User: The target is pseudoazurin: MIRTLTTSVALATLLAGAAFAETFEVQMLNKGSDGERMVFEPAFIQAAPGDTIKFIASDKGHNAETAKGMLPDGAEPFKGKINEEIEVTLDTEGVYGVICKPHYAMGMVMTIAVGDVEIPEDFLEGRVPKKAKARFTAQLENF
The starting minibinder is: GSEEEMKAEMIAMIEEALEDLKTEEELEDYREAMEEHYEDDEEGLKLLEEAFEIIEQLMAERQ

Here is the predicted structure of the unmutated complex.
């Protein structure tokens, strides 16, 4: 009984590609896909330094801005006008709290993590409306 | 004109927000947040104040 063995040598080439900046799109909505009112979708983003977040005015009456005291030291705050679609590039590592100012008391908030970071212990110590605090707390479970 | 359209949109926004604001404290917090958002927009702030006056009058008349 004659057995023929063909051995194929697969050359595996490891390509170390450069990390490219990404753009994430966030919808500003009166009603989310889960039935919650006044939401950003997605409500949590894990980004890298140099990534861009684009806020889409999917429904009227919303803006995107950094919440006071909820951004890393040295980061530039941002504030869009109502109905304005803004693009923000985030270079500073840390945790960002982003709000819709007109709907902050209704919990229209999201969290962006830039880099492999931990939540600051004082992230929610500022004046945060009750429903916004509950939503931030749920989003922070993604860490 | 466009000012009347902006005011109508503000009224609609406030009416939608009121569905979720249950206490006087929550309403005052919302109003302060809106006023802060428009603090550098004199025309916007004036329209916002007019929108709140209309909403408050409508709320008083709902009984």
């Amino acid at each position: 009984m004659i057995r023929t063995l063909t051995t194929s040598v697969a050359l595996a080439t490891l390509l170390a590609g450069a990390a490219f900046a990404e753009t994430f799109e966030v919808q500003m909505l009166n009603k989310g896909s889960d039935g919650e009112r006044m939401v950003f979708e997605p409500a949590f983003i894990q980004a890298a330094p140099g990534d861009t977040i684009k806020f889409i005015a999917s429904d009227k009456g919303h803006n995107a801005e950094t919440a006071k005291g909820m951004l890393p030291d040295g980061a530039e705050p941002f504030k869009g006008k109502i109905n304005e679609e803004i693009e923000v590039t985030l270079d500073t590592e840390g945790v960002y709290g982003v709000i819709c100012k007109p709907h902050y008391a209704m919990g229209m908030v999201m969290t962006i993590a830039v880099g492999d970071v931990e939540i600051p212990e004082d992230f929610l110590e500022g004046r945060v409306p009750k429903k916004a605090k509950a939503r931030f707390t749920a989003q922070l479970e993604n860490f | 004109g466009s000012e009347e359209e902006m005011k109508a949109e503000m009224i609609a926004m406030i009416e939608e927000a009121l569905e979720d604001l249950k206490t006087e404290e929550e309403l005052e917090d919302y109003r302060e947040a809106m006023e802060e958002h428009y603090e550098d927009d004199e025309e916007g702030l004036k329209l916002l104040e007019e929108a709140f006056e209309i909403i408050e009058q409508l709320m008083a008349e709902r009984q």

Expert: Every structure and outcome here is a prediction, and none rests on measurement.

User: E9->T + D29->E: keep or toss, binding-wise?

Expert: Toss; predicted binding worsens. Binder helix 1 loses a charge and an acid on helix 2 lengthens. Neither the mutant nor the starting design, our baseline, has a reliable placement on the target, so contacts cannot explain the drop.

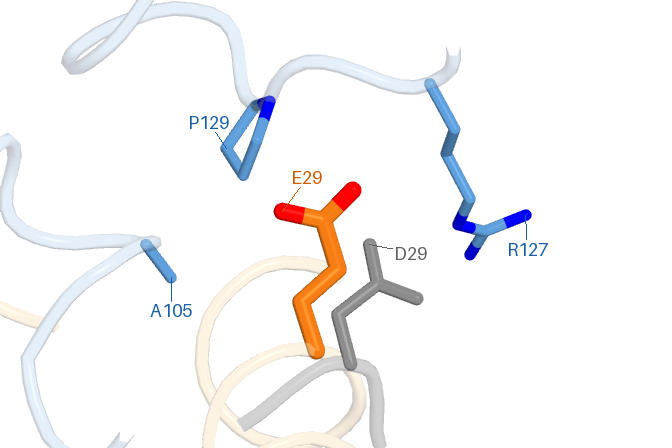
D29->E is shown with target A105, R127 and P129, with old side chains gray, new ones orange and target residues blue. Here and below, any dashes link polar atoms that lie close in one sampled model; the description keeps to bonds found in a majority of the models.

User: Could D20->E + E36->R give the binder a tighter hold on the target?

Expert: No, a looser hold is predicted. The helix 1 acid grows by one carbon and a helix 2 charge reverses, but the binder's position remains uncertain.

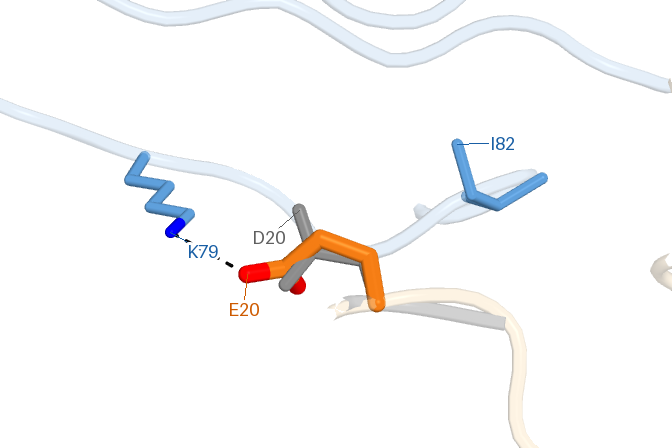
D20->E is shown with target K79 and I82, the old binder overlaid on the new pose.

User: Is M34->Q + H37->T + G44->E harmful or helpful?

Expert: Neither, going by the prediction. Helix 2 trades methionine and histidine for an amide and a small polar side chain, and helix 3 gains an acid. No dependable interface emerges, and the baseline stays.

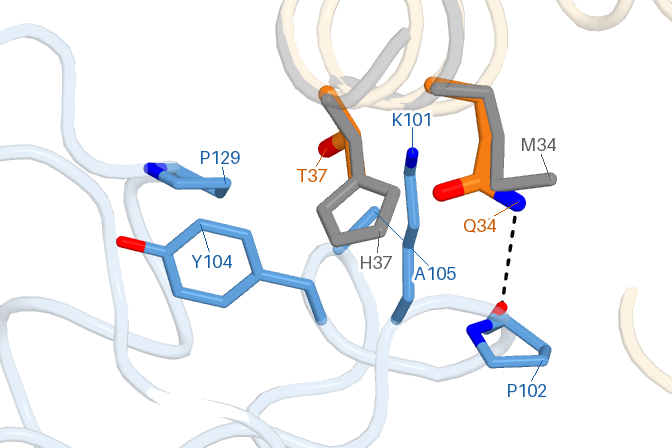
H37->T and M34->Q are shown with target K101, Y104 and A105, the old binder overlaid on the new pose.

User: Should A17->K + E36->D be avoided?

Expert: As a pair, yes; predicted binding drops. A long, positive side chain replaces alanine on helix 1, and a helix 2 acid shortens. Without a trustworthy pose, the cause is unclear.

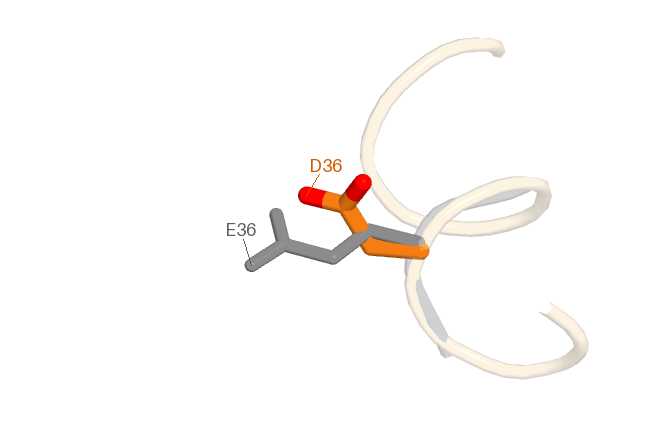
E36->D is shown with the old binder overlaid on the new pose and no target residue near enough to draw.

User: E9->S + Y38->W: keep or toss?

Expert: Either. Predicted binding is about the same. A small neutral residue on helix 1 and a larger ring on helix 2 leave the binder unsettled, and neither is carried forward.

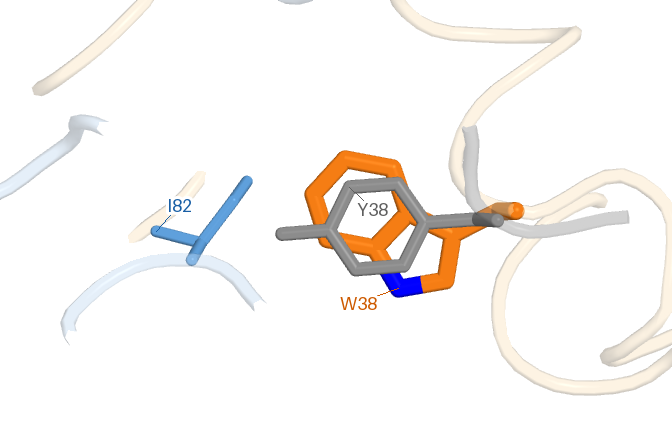
Y38->W is shown with target I82.

User: Could E16->W + Y38->L tighten the hold?

Expert: No, the modelled hold is looser. Helix 1 swaps an acid for a bulky ring while helix 2 loses a ring. Both new residues are hydrophobic, yet no clear binding mode appears.

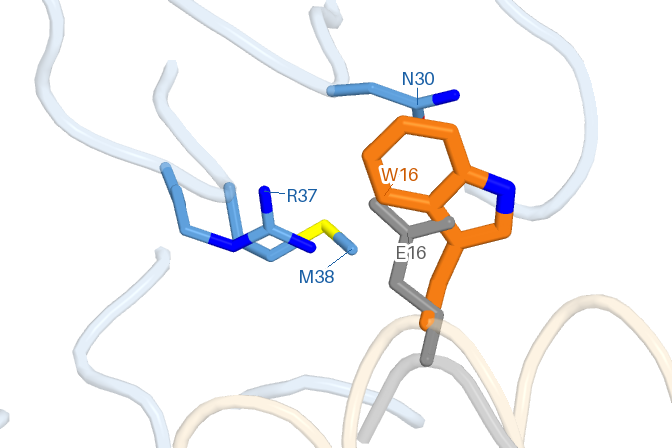
E16->W is shown with target N30, R37 and M38.

User: Is E9->Q + H37->D harmful or helpful?

Expert: Harmful, the prediction suggests. In effect, a negative charge moves from binder helix 1 to helix 2. The placement is too doubtful to say why that hurts.

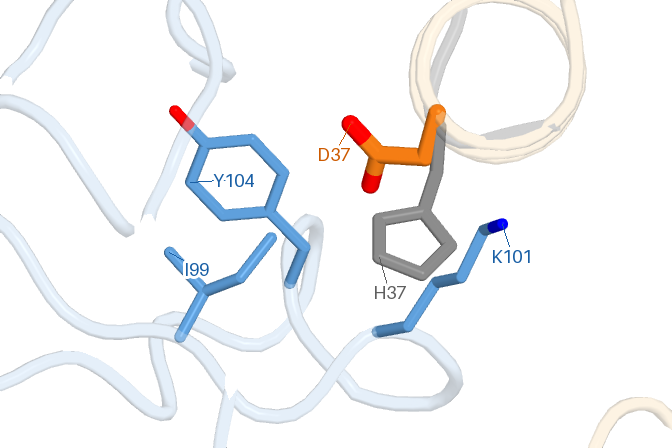
H37->D is shown with target I99, K101 and Y104, the old binder overlaid on the new pose.

User: Should E19->D + Y30->K + E32->K be avoided?

Expert: Yes, binding is expected to drop. A helix 1 acid shortens, and helix 2 exchanges a ring and an acid for lysines. Again there are no reliable contacts to interpret.

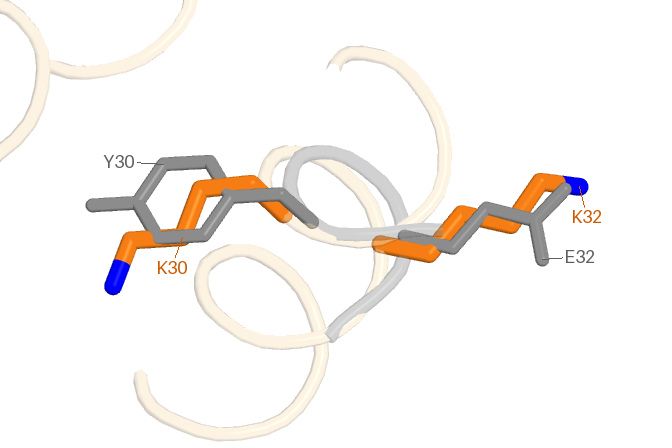
Y30->K and E32->K are shown with the old binder overlaid on the new pose and no target residue within drawing range.

User: M13->H + Y30->F: keep or toss?

Expert: Toss; computed binding worsens. A polar ring replaces the hydrophobic methionine on helix 1, and the helix 2 tyrosine loses its hydroxyl. The pose stays unresolved, and the starting design remains the baseline.

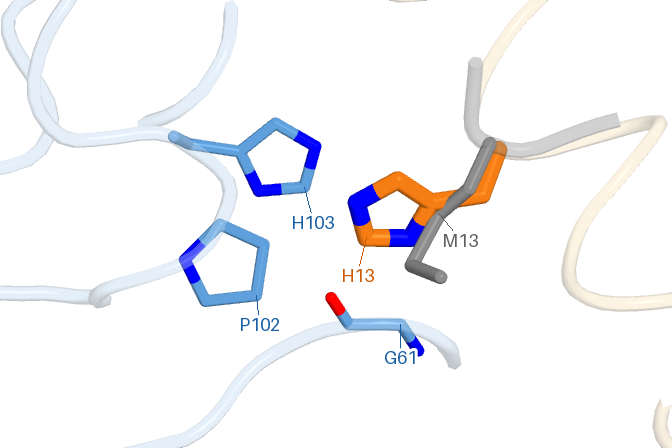
M13->H is shown with target G61, P102 and H103.

User: Could E9->Q + E36->D + H37->T give a tighter hold?

Expert: Yes, a tighter hold is predicted, and this mutant becomes the baseline. The binder now has a defined pose. On helix 2, D36 lies against target R127 and forms a salt bridge with it, while T37 nestles against target K101 and Y104. On helix 1, Q9 only grazes target I82.

A short acid plausibly suits the nearby arginine, and threonine may fit where histidine is too bulky. Each mutation has appeared in an earlier mutant that brought no gain, so the credit goes to the combination.

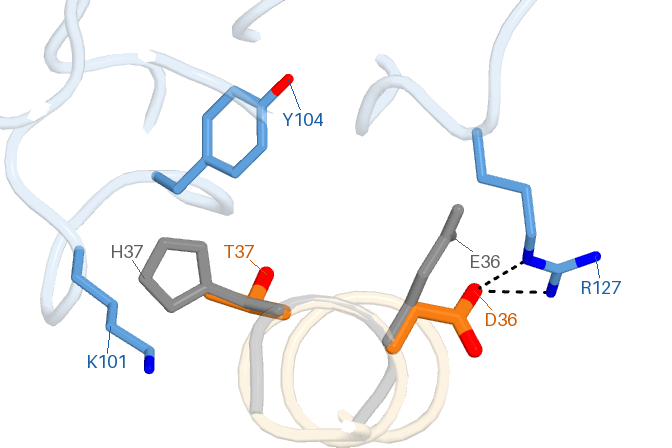
H37->T and E36->D are shown with target K101, Y104 and R127, the old binder overlaid on the new pose.

User: Is E16->I + T37->I + E49->T harmful or helpful?

Expert: Harmful, as modelled, and the defined pose disappears. In the baseline, binder E16 makes a backbone hydrogen bond with target R37 and rests against target M38, while binder T37 meets target K101 and Y104. Isoleucine removes the polar groups at both positions, which may suit these partly polar surroundings poorly. Binder E49, on helix 3, has no consistent contact to lose.

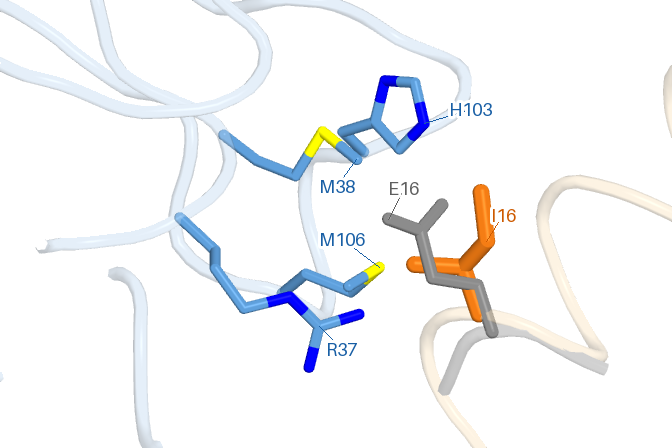
E16->I is shown with target R37, M38, H103 and M106, the mutant overlaid on the baseline's pose.

User: Should Y30->H + Y38->L + D40->Q be avoided?

Expert: Yes, predicted binding falls and the placement becomes uncertain. In the baseline, binder Y30 covers target A105, binder Y38 leans on target K101, and D40, in a binder loop, pairs with target K68. Shrinking both tyrosines probably costs packing, and neutral glutamine cannot form a salt bridge, though the effects cannot be separated.

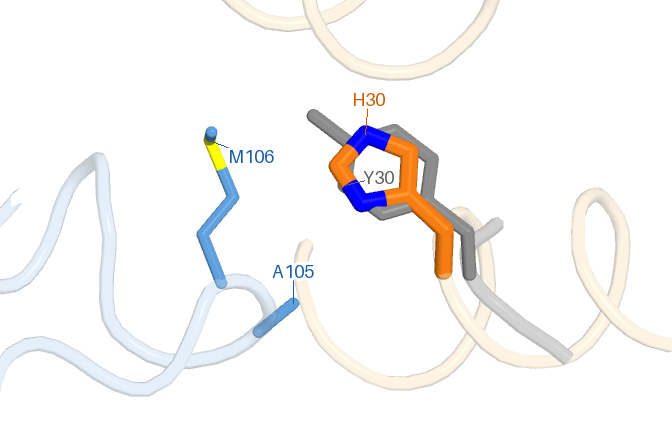
Y30->H is shown with target A105 and M106, the mutant overlaid on the baseline's pose.

User: M13->W + D20->A: keep or toss?

Expert: Keep; predicted binding improves greatly, making this the baseline. On helix 1, M13 touches only target P102, whereas W13 spans target I82 and P102. A broad ring suits these nonpolar side chains. Binder A20 gives up the salt bridge from D20 to target R37 and just brushes target R37 and M106.

Elsewhere, binder E25 gains a salt bridge with target K130 and binder Y30 reaches target M106, while binder E16 leaves target M38. Wider hydrophobic contact is a likely reason for the gain, but either mutation could contribute.

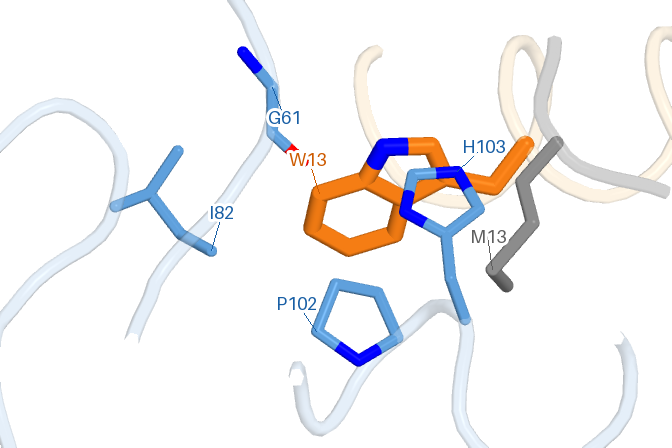
M13->W is shown with target G61, I82, P102 and H103.

User: Could W13->T + T37->S + E39->D tighten the hold?

Expert: No, a far looser hold is predicted, with no dependable pose. All three side chains shrink. Binder 13 loses the ring covering target I82 and P102, and binder 37 loses a methyl group beside target K101 and Y104. At binder 39, on helix 2, aspartate may be too short for the salt bridges that glutamate makes with target K68 and R127.

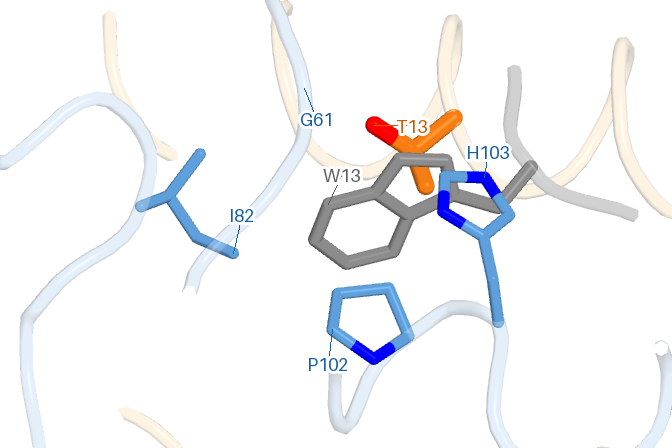
W13->T is shown with target G61, I82, P102 and H103.

User: Is W13->M + T37->H harmful or helpful?

Expert: Very harmful, by the prediction. Restoring these starting residues shifts the pose. Binder M13 still touches target I82 and P102 and adds G61. Binder H37, however, sits away from target K101 and Y104, hydrogen bonding to target E65, making a backbone hydrogen bond with K79, and lying against K79, K81 and I82.

Binder E16, A20 and L21 gain packing on target M38, M106 and A105, respectively. But binder E25 and D29 lose their salt bridges with target K130, and binder Y30 leaves A105. The new contacts apparently cannot make up for displacing helix 2.

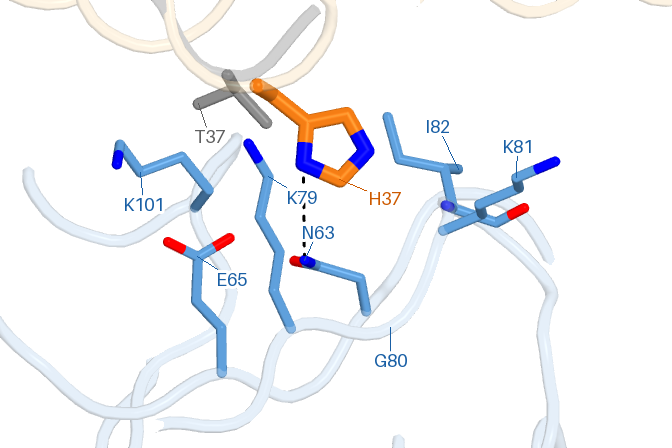
T37->H is shown with target E65, K79, K81 and I82, the old binder overlaid on the new pose.

User: Should A17->E + E39->W be avoided?

Expert: Yes, predicted binding drops sharply. On helix 1, E17 keeps alanine's contact with target M106 and adds a salt bridge to target R37. Binder W39 lies against target K68 and R127 but, being uncharged, forfeits glutamate's salt bridges to both. Binder E16 also loses its hydrogen bond to target H103, and binder E25 and D29 their bridges to target K130. These losses probably outweigh the new charge pair, though neither mutation can be blamed alone.

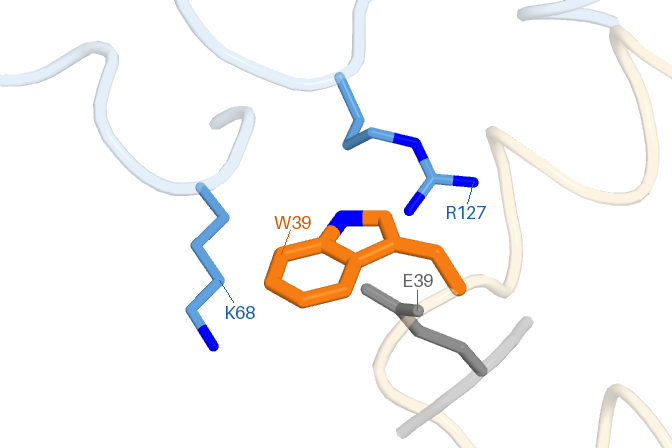
E39->W is shown with target K68 and R127.

User: E35->R + G44->E: keep or toss?

Expert: Keep; predicted binding improves, and both join the baseline. Binder 35, on helix 2, makes no lasting target contact as either residue. On helix 3, G44 has none either, but E44 forms a salt bridge with target K101. That bridge is a plausible explanation, and glutamate also favors a helix more than glycine does. Still, R35 may help indirectly, and G44->E was part of an earlier neutral mutant that lacked a defined pose.

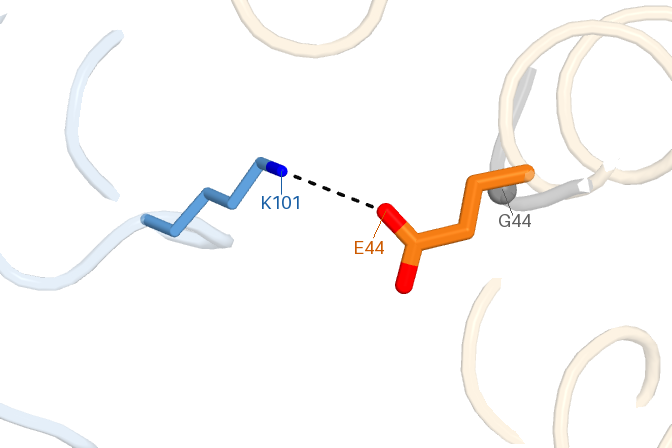
G44->E is shown with target K101.

User: Which design is best overall?

Expert: This last mutant, which has a confidently modelled interface and is predicted to bind far better than the start. It carries E9->Q + M13->W + D20->A + E35->R + E36->D + H37->T + G44->E.

Its sequence is: GSEEEMKAQMIAWIEEALEALKTEEELEDYREAMRDTYEDDEEELKLLEEAFEIIEQLMAERQ

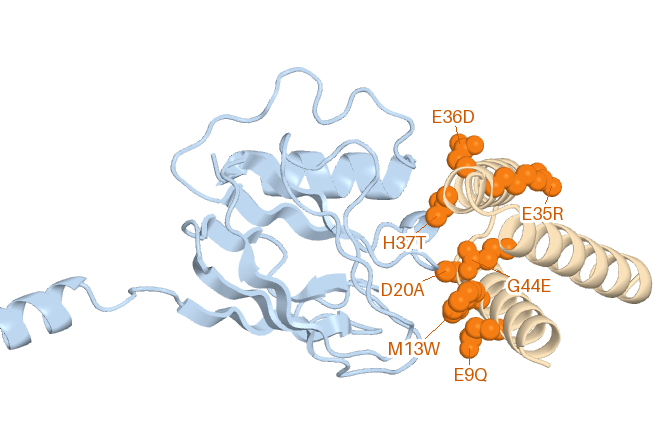
The whole final complex is shown with the target pale blue, the binder pale orange and side chains that differ from the start as orange spheres.

User: What does this target want from a binder?

Expert: The predictions favor nonpolar packing alongside acids that meet the target's lysines and arginine. For packing, they favor a large ring at binder 13, over target I82 and P102. Binder L21, Y30, A33 and M34 together cover target A105, M106 and P129. A compact threonine at binder 37 fits against target K101 and Y104, with binder Y38 also resting on K101.

The favored acids are binder E25 and D29 for target K130, D36 and E39 for target R127, E39 and D40 for target K68, and E44 for target K101. Binder E16 adds a hydrogen bond to target H103.

The predictions argue against shrinking binder W13 or the tyrosines at 30 and 38, replacing T37, making E16 hydrophobic, shortening E39, or removing the charge at 39 or 40. Since mutations come in groups, these are leads about individual positions. A single salt bridge is also a poor guide: the design that gives one up at target R37 is predicted to bind much better, and the one that adds one there much worse.